# A nanobody against the helical face of a DUF5615 protein

The target was a DUF5615 domain-containing protein from Alphaproteobacteria. The site lay across two helical stretches, where small and branched hydrophobic side chains sat among charged ones.

Target sequence: MRDPFLIDECLSPDLVALAHARGYDASHVVFRGLTGTADRDLLPIIRHEGFVFVTNNAKDFLKLYARENIHAGLVIIVPGGIPAEVQVRLFAAVLDEVEAMADLVNRIVEVFSDGSVEIRDWPME

Starting nanobody (VHH): QLQLVESGGGLVQAGGSMRLSCAASRNIIVYFMGWHRQAPGKQRELVAKIFFAIITYADSVKGRFTISRDNTKNTVYLQMNSLKVEDTAVYYCAAEYVSTGELYWGQGTQVTVSS

The two are predicted to dock like this:
């Protein structure tokens, strides 16, 4: 997979460092000067730049992505309020699962607190 | 297989300083690198660990010890200042693969703090 990641504002910037160390392009909402941007206003930017978006906000982003005809992929770190070290470990588990895939087009990747990773189509059609 | 070799241990007077080094045989960028220590008759304990900006210290060493790493040299360091007799232990370099938690250990280096 070669698509860049964009890391949501509430997640640690160390996820960018991890993605870079694994050979991916990546950035963070804060590094892009997008702090405080409403979730729905992030979508045009994500779409234009071809980002795989990484968030812990499943509720809002599953709803927003349900209306997308085509998207580069969405990664959900299911547990909220976790330390940066745990975020790094969970995102590393995601990268292990997706590295052999060509892309994540119209898929979501969920990683759970036990480190398990699930990949499914979204929106469901 | 990842191999870790510690150096820099020895004898030091209380209040003194010492720097430990750990050379890794492979790229360490995706590992939590750390130092653990084991005093005679005690359990091995975490001293410090580091992954990019994420750094953890044991309470007993905060403010006195500093962990750092040089990923271009595949090396991790422990700067130990204001050493106490209680810091006497065998110090082990450790590498933990961030996604699986798999651990690799060095052979250890003795640090002896004399009063």
């Amino acid at each position: 997979m070669r698509d860049p990641f964009l890391i949501d504002e509430c997640l640690s910037p160390d996820l960018v460092a991890l993605a870079h160390a694994r050979g991916y392009d990546a950035s963070h909402v804060v590094f892009r000067g997008l702090t405080g941007t409403a979730d729905r206003d992030l979508l045009p930017i994500i779409r234009h730049e071809g980002f795989v978006f990484v968030t812990n906000n499943a509720k809002d982003f599953l709803k927003l992505y349900a209306r997308e005809n085509i998207h580069a992929g969405l990664v959900i770190i299911v547990p909220g309020g976790i330390p940066a070290e745990v975020q790094v470990r969970l995102f590393a588990a995601v990268l292990d699962e997706v590295e052999a895939m060509a892309d994540l087009v119209n898929r979501i990747v969920e990683v759970f607190s036990d480190g398990s990773v699930e990949i499914r189509d979204w929106p469901m059609e | 297989q990842l191999q870790l070799v510690e150096s820099g241990g020895g004898l030091v007077q209380a209040g003194g300083s010492m720097r430990l080094s750990c050379a890794a045989s492979r790229n360490i960028i995706v590992y939590f690198m750390g130092w653990h220590r084991q005093a005679p008759g005690k359990q091995r304990e975490l001293v410090a660990k580091i992954f990019f900006a994420i750094i953890t210290y044991a309470d007993s060493v905060k403010g006195r010890f500093t962990i750092s790493r040089d990923n271009t040299k595949n090396t991790v360091y422990l700067q130990m200042n204001s050493l106490k007799v209680e810091d006497t232990a065998v110090y082990y370099c450790a590498a933990e693969y961030v996604s699986t938690g798999e651990l690799y250990w060095g052979q250890g280096t003795q640090v002896t703090v004399s009063s």

Residues are numbered sequentially along each chain, not by an antibody scheme. All structures and binding effects described here were computed, and none was tested by experiment.

One stretch of the target presented Asp14, Ala17, Leu18, Ala21 and Arg22, and the other Ala84, Glu85, Val88, Arg89, Ala92, Ala93 and Asp96. The nanobody met them with its three binding loops, CDR1, CDR2 and CDR3. Each variant was made from the working design, meaning the best one so far, and was compared with it.

## CDR2 and its neighbors around target Asp14 and Glu85

K49Y was predicted to bind far more weakly than the starting design. The binder's Lys49, in CDR2, had formed a salt bridge with target Glu85 while lying close to the like charge of target Arg89. Tyrosine removed that possible repulsion, but also gave up the salt bridge and added a bulky ring. The variant had no reliable modeled pose, so the importance of the lost bridge could only be inferred. Lys49 stayed.

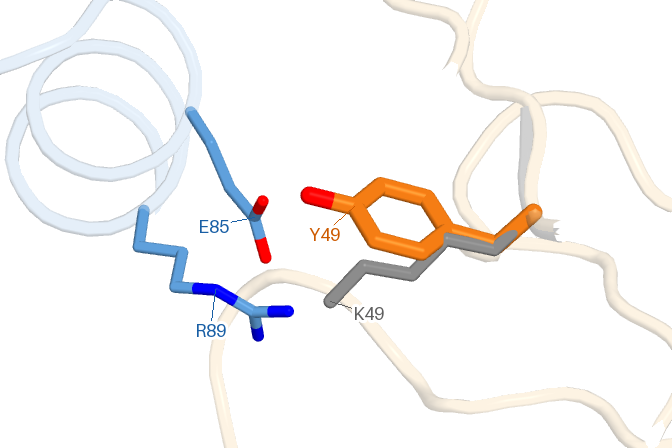
K49Y overlaid on the earlier design's pose, with the old side chain in gray, the new one in orange, and target Glu85 and Arg89 in blue. Here and below, any dashes link polar atoms that lie close in one sampled model; the text follows the consensus of the predictions, so the two can differ.

A53K came out behind in the prediction and was dropped. The binder's Ala53 had hydrogen-bonded to target Asp14 through its backbone. A lysine near an aspartate might seem attractive, but opposite charges pair well only when the geometry allows it. The variant could not be placed with confidence, and the long side chain may have fitted poorly where the loop ran so close to the target.

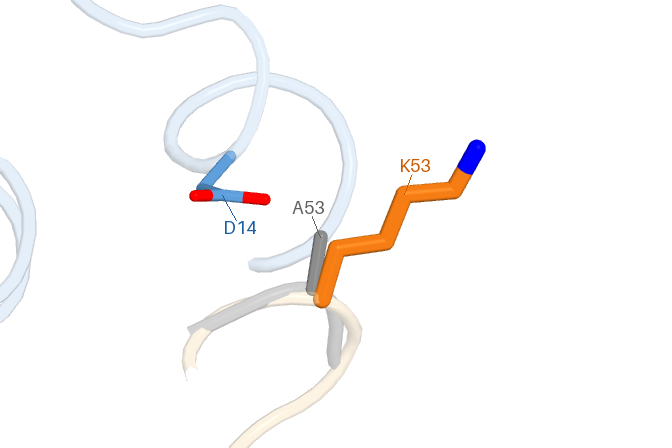
A53K shown with target Asp14.

K49H underperformed in silico, though by less than the tyrosine had, and was also set aside. Histidine is shorter than lysine and mostly uncharged at neutral pH, making it an unlikely substitute in the salt bridge to target Glu85. Its own contacts were uncertain, but both results suggested that binder position 49 needed reach and positive charge.

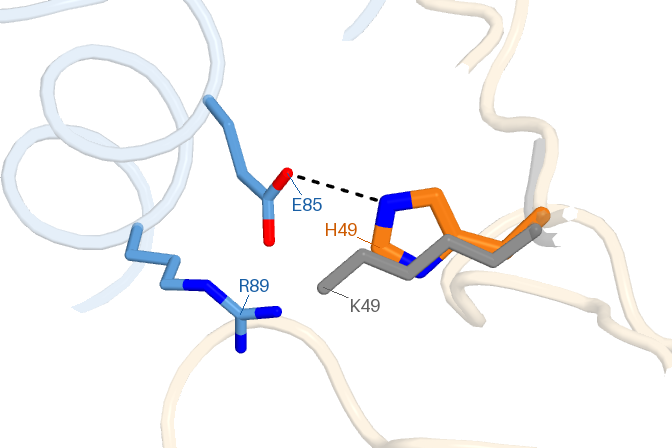
K49H beside target Glu85 and Arg89.

I54F was expected to reduce affinity sharply. The binder's Ile54 had rested against target Asp14, Ala84, Glu85 and Val88, spanning both helical stretches. Phenylalanine kept the hydrophobic character but replaced a compact, branched shape with a larger, flat ring. No dependable pose emerged, possibly because the ring was too big for that space, and isoleucine was retained.

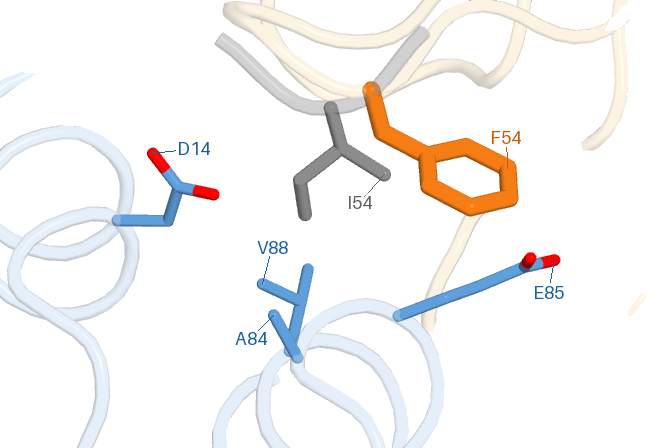
I54F among target Asp14, Ala84, Glu85 and Val88.

Predicted binding was much weaker for F32S/K49S/F51I, which was discarded. In the binder, Phe32 of CDR1 had lain against target Glu85 and Arg89, Lys49 had paired with Glu85, and Phe51 of CDR2 had covered target Leu18 and Val88. The serines probably gave up both packing and charge pairing, while isoleucine reshaped a hydrophobic contact. With the pose unresolved and three changes made together, the loss could not be assigned to any one.

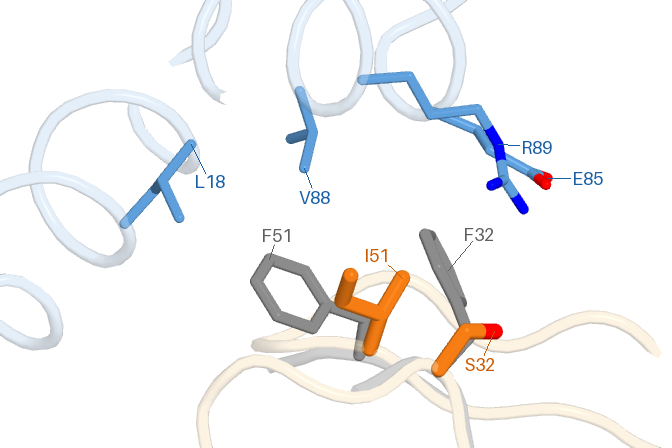
F51I and F32S on the earlier design's pose, with target Leu18, Glu85, Val88 and Arg89.

## Across the site, from target Asp96 to Ala21

S99Q fell far behind in the prediction. The binder's Ser99, in CDR3, had sat against target Ala92 and hydrogen-bonded to target Asp96. Glutamine can also form hydrogen bonds, but its polar group lies farther from the backbone and may have overshot a partner that serine reached comfortably. The model offered no trustworthy placement to confirm this, and serine stayed.

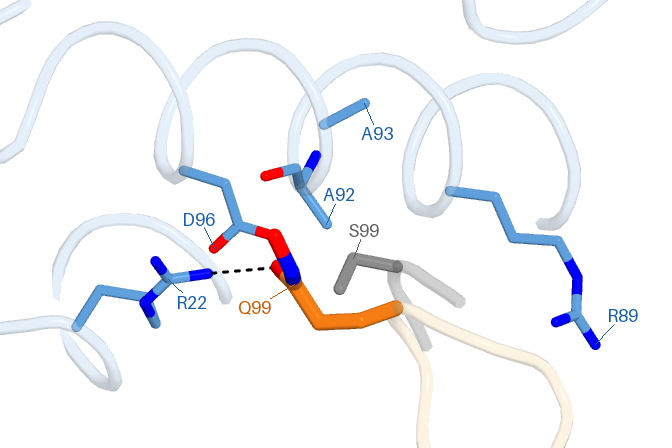
S99Q with target Arg22, Arg89, Ala92, Ala93 and Asp96.

K49N/F51M/I54N was predicted to bind much more weakly and was not kept. It removed the charge facing target Glu85, exchanged the ring on target Leu18 and Val88 for a flexible chain, and put a polar amide where the binder's Ile54 had packed. Burying an amide without hydrogen-bond partners is costly, but any of these changes could have contributed, and the new contacts were uncertain.

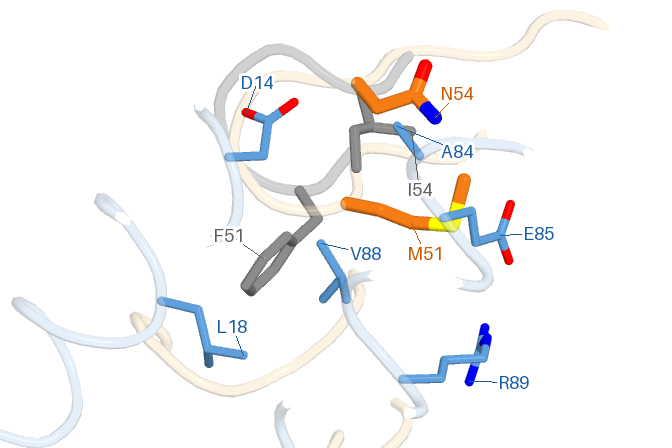
I54N and F51M on the earlier design's pose, with target Asp14, Leu18, Ala84, Glu85, Val88 and Arg89.

I29K was predicted to bind more tightly and became the working design. The binder's Ile29, in CDR1, had touched target Ala21, and lysine kept that contact, as its long hydrocarbon stem allows. Elsewhere, binder Val98 gained packing against target Val88, while binder Phe52 lost its contact with Ala21. The lysine formed no salt bridge, so the contacts did not clearly explain the gain, although they suggested a small shift in how the nanobody sat.

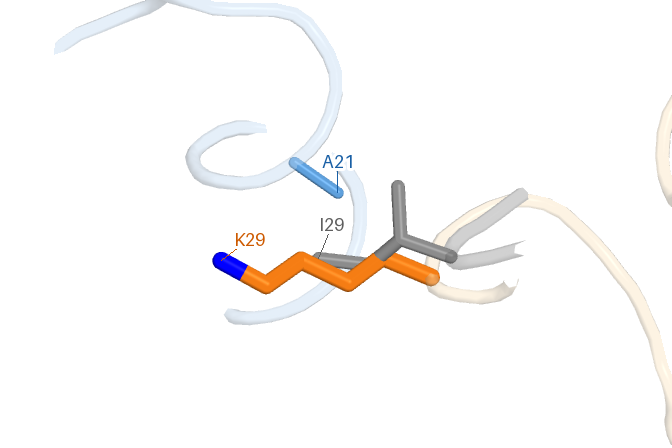
I29K next to target Ala21.

## The loops around target Val88 and Arg89

F32H, made with Lys29 now in place, underperformed by a wide margin in silico. In the working design, the binder's Phe32 contacted target Glu85, Val88 and Arg89. A phenyl ring can pack against valine and against the hydrocarbon portions of charged side chains, and the smaller, more polar histidine presumably did this less well. The variant had no convincing pose and was dropped.

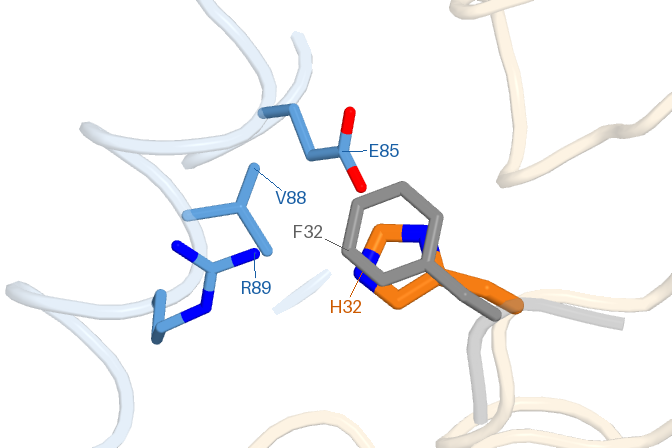
F32H with target Glu85, Val88 and Arg89.

E96Y was expected to reduce affinity greatly and was set aside. The binder's Glu96, in CDR3, had formed a salt bridge with target Arg89. Tyrosine can stack against arginine, but no reliable arrangement was found for it here. Loss of the negative charge, perhaps compounded by the ring's bulk, was the likeliest explanation.

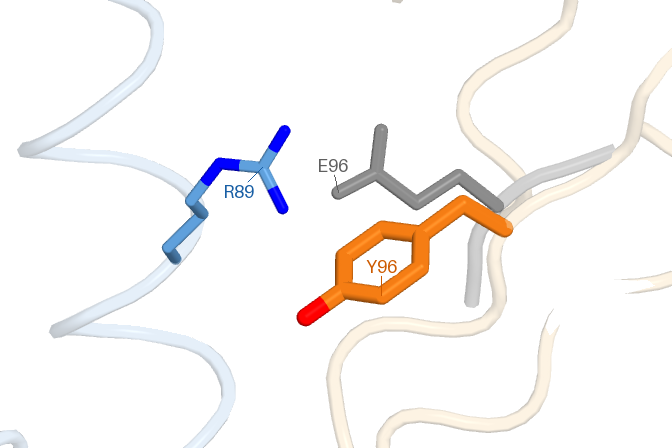
E96Y overlaid on the earlier design's pose, beside target Arg89.

Predicted binding was far weaker with S99D, so serine again remained. Its hydroxyl had hydrogen-bonded to target Asp96, whereas a charged aspartate side chain cannot donate such a bond and would tend to repel that residue. The variant's contacts were unresolved. Taken with the glutamine result, this suggested that binder position 99 suited a small, neutral hydrogen-bond donor.

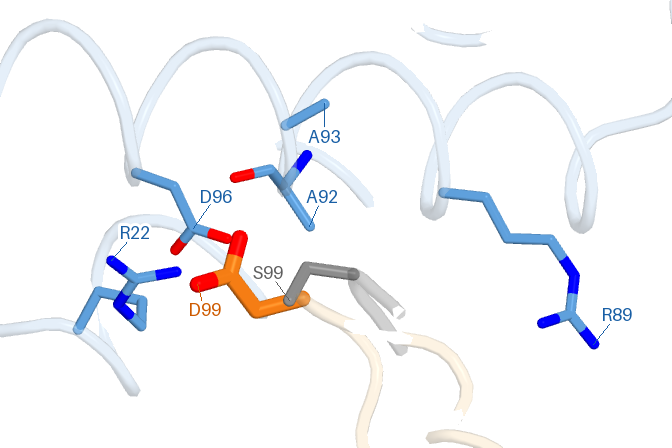
S99D on the earlier design's pose, with target Arg22, Arg89, Ala92, Ala93 and Asp96.

V30N/F32G/F51L came out far behind in the prediction and was not carried forward. The binder's Val30, which had packed against target Ala21 and Arg22, became polar. Glycine removed the ring lying on target Glu85, Val88 and Arg89, and leucine reduced the bulk over target Leu18 and Val88. The variant lacked a dependable pose, and its result did not establish that each change was harmful individually.

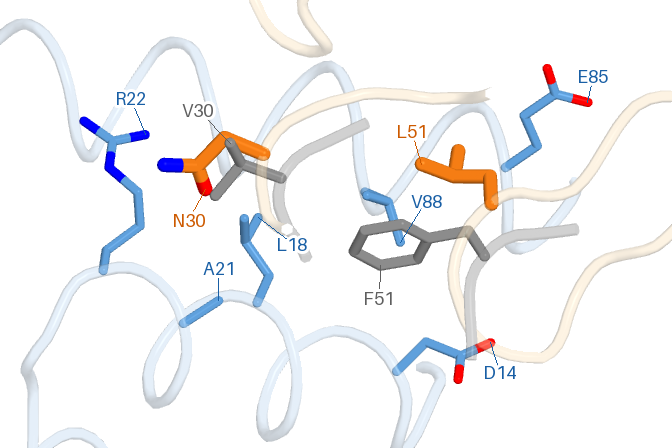
F51L and V30N with target Asp14, Leu18, Ala21, Arg22, Glu85 and Val88.

F32Y was predicted to bind far more weakly, although it added only a hydroxyl. With the binder's ring lying against target Glu85, Val88 and Arg89, that group may have lacked room or a suitable partner, though the placement was too uncertain to tell. Phenylalanine stayed, having now been favored over both a smaller and a larger polar ring.

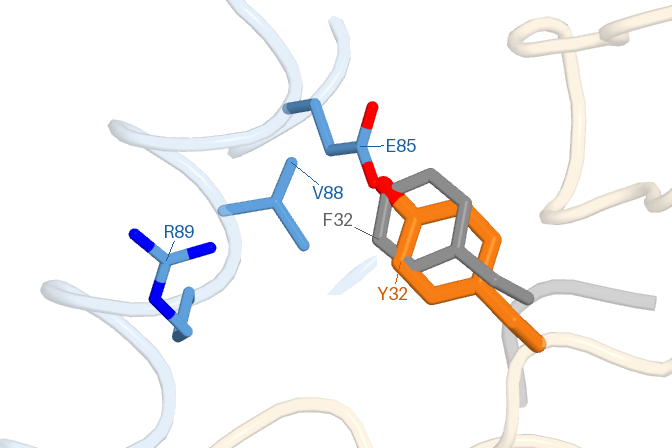
F32Y beside target Glu85, Val88 and Arg89.

I54V/E96S/Y97L underperformed heavily in silico and was discarded. Valine shortened the binder side chain resting on target Asp14, Ala84 and Glu85, and serine could not maintain the salt bridge to target Arg89. The binder's Tyr97 had only grazed target Arg22 and Asp96. Losing the bridge was a plausible cause, consistent with E96Y, but the changes were not separated and no firm pose emerged.

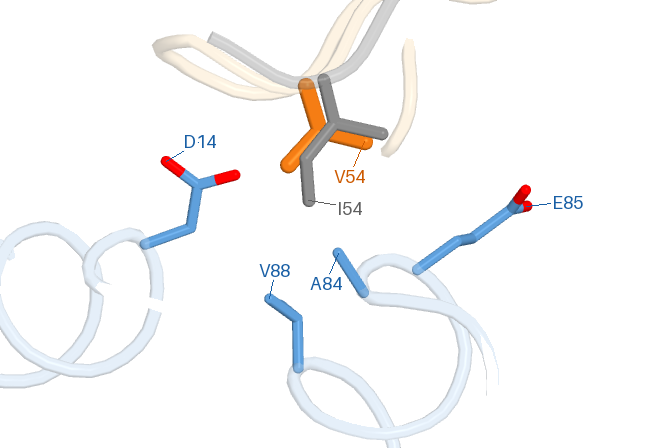
I54V among target Asp14, Ala84, Glu85 and Val88.

F51G/A53K/Y97K was expected to reduce affinity severely, leaving the working design as it was. Glycine removed the binder side chain covering target Leu18 and Val88 and may have loosened CDR2. Lysine near target Asp14 had already been unfavorable alone, and the other lysine replaced a tyrosine at the fringe of the interface. The nanobody could not be positioned reliably, and each change's share remained unknown.

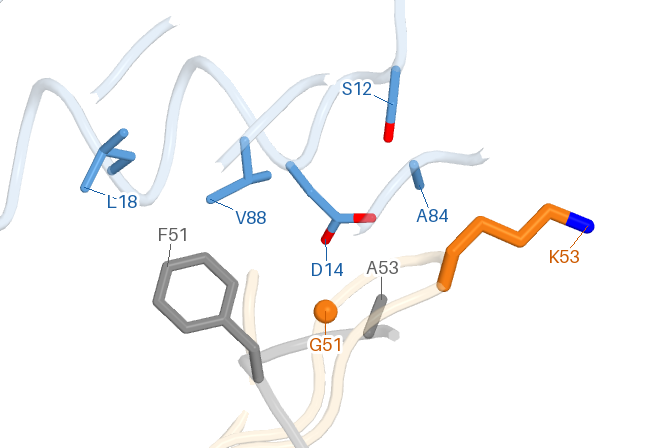
A53K and F51G with target Ser12, Asp14, Leu18, Ala84 and Val88.

E96D came out ahead in the prediction and joined I29K in the working design. The binder's new Asp96 formed a salt bridge with target Arg89, just as its glutamate had. Unlike tyrosine or serine, aspartate preserved the charge. Being one methylene shorter than glutamate, it may have fitted the gap better or lost less flexibility on pairing, but the contacts alone did not distinguish the two acids.

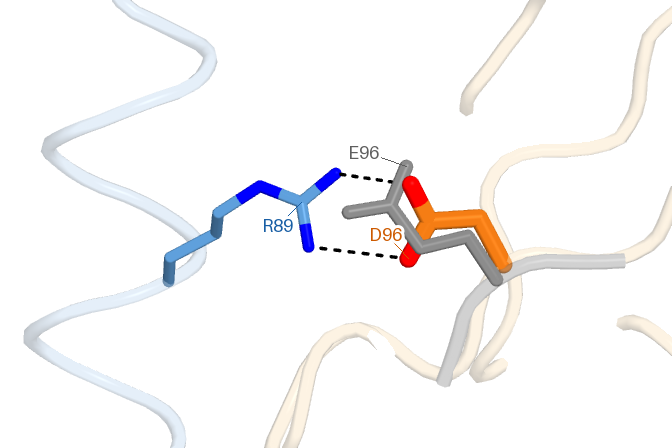
E96D next to target Arg89.

Predicted binding was much weaker with V98S, which was not kept. The binder's Val98, in CDR3, had packed against target Val88. Serine lost that contact and made a backbone hydrogen bond to target Arg89, while binder Phe32 regained a contact with Val88 that had lapsed in the working design. These additions apparently did not repay the lost hydrophobic packing. A new hydrogen bond often yields little, because its partners must first give up bonds to water.

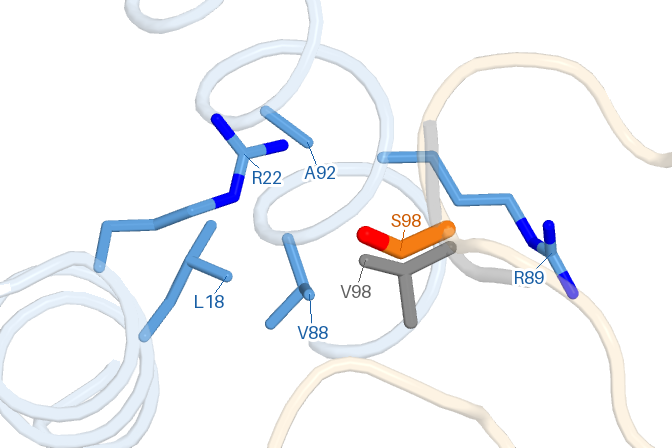
V98S with target Leu18, Arg22, Val88, Arg89 and Ala92.

## CDR1 and CDR2 along target Asp14 to Arg22

V30L/F51L/A53S was predicted to bind much more tightly, and all three changes were kept. The binder's Leu30 lay against target Ala21 and Arg22, as valine had. Its Leu51 only brushed target Val88, where phenylalanine had packed against both Leu18 and Val88. Its Ser53 retained the backbone hydrogen bond to target Asp14 and added a side-chain bond to the same residue. Meanwhile, the unchanged binder Phe52 gained packing against target Asp14, Leu18 and Ala21.

One reading was that a smaller residue at position 51 let the neighboring ring settle onto the helix while serine secured the loop. No variant isolated these changes, however, so the credit belonged to the set. F51L had also appeared in V30N/F32G/F51L, showing that the same change can belong to combinations with opposite outcomes.

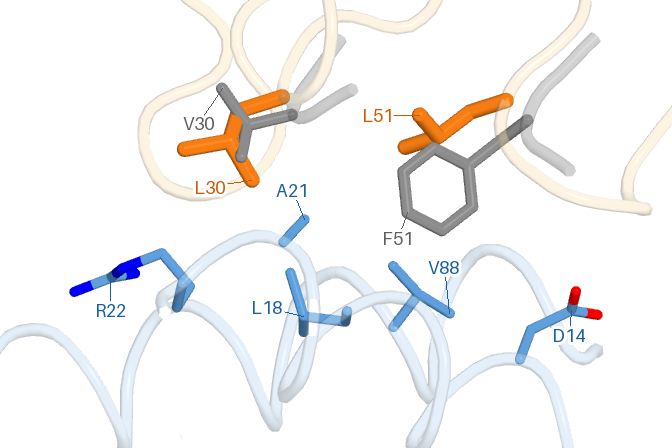
V30L and F51L with target Asp14, Leu18, Ala21, Arg22 and Val88.

## The interface as a whole

The best design overall carried I29K/V30L/F51L/A53S/E96D. It was predicted to bind far more tightly than the starting nanobody, and its interface was modeled with confidence.

Final sequence: QLQLVESGGGLVQAGGSMRLSCAASRNIKLYFMGWHRQAPGKQRELVAKILFSIITYADSVKGRFTISRDNTKNTVYLQMNSLKVEDTAVYYCAADYVSTGELYWGQGTQVTVSS

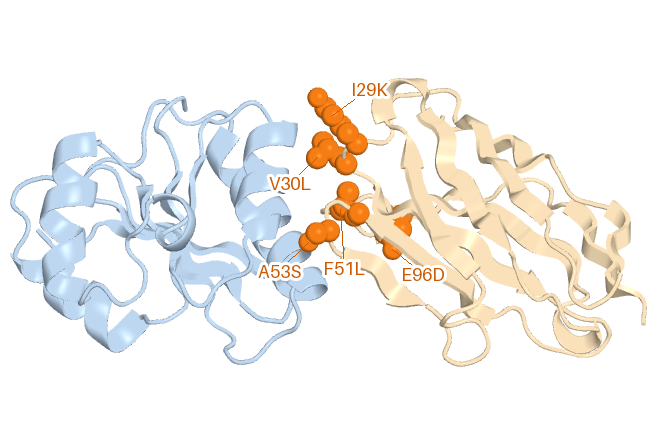
The whole final complex, with the target in pale blue, the binder in pale orange, and side chains that differ from the start as orange spheres.

The predictions favored a binder that combined closely fitted hydrophobic packing with partners for the target's charges. Binder Lys49 paired with target Glu85, and an acid at binder position 96, preferably aspartate, paired with target Arg89. Much of the packing came from binder Phe32 against target Glu85 and Arg89, binder Phe52 along the helix from Asp14 to Ala21, binder Ile54 across both stretches, and binder Val98 against target Val88, Arg89 and Ala92.

Small hydroxyl side chains suited the target's aspartates, with binder Ser99 facing Asp96 and binder Ser53 facing Asp14. Ser53 and the leucines at binder positions 30 and 51 were supported only as a group, whereas lysine at position 29 was favored on its own.

The changes to avoid, according to the predictions, were those that removed either salt bridge, made binder positions 32 or 98 more polar, or put a large ring at 54, lysine at 53, or a longer or acidic side chain at 99. At those positions, the models favored keeping the chemistry already matched to the target and making only small adjustments to the fit.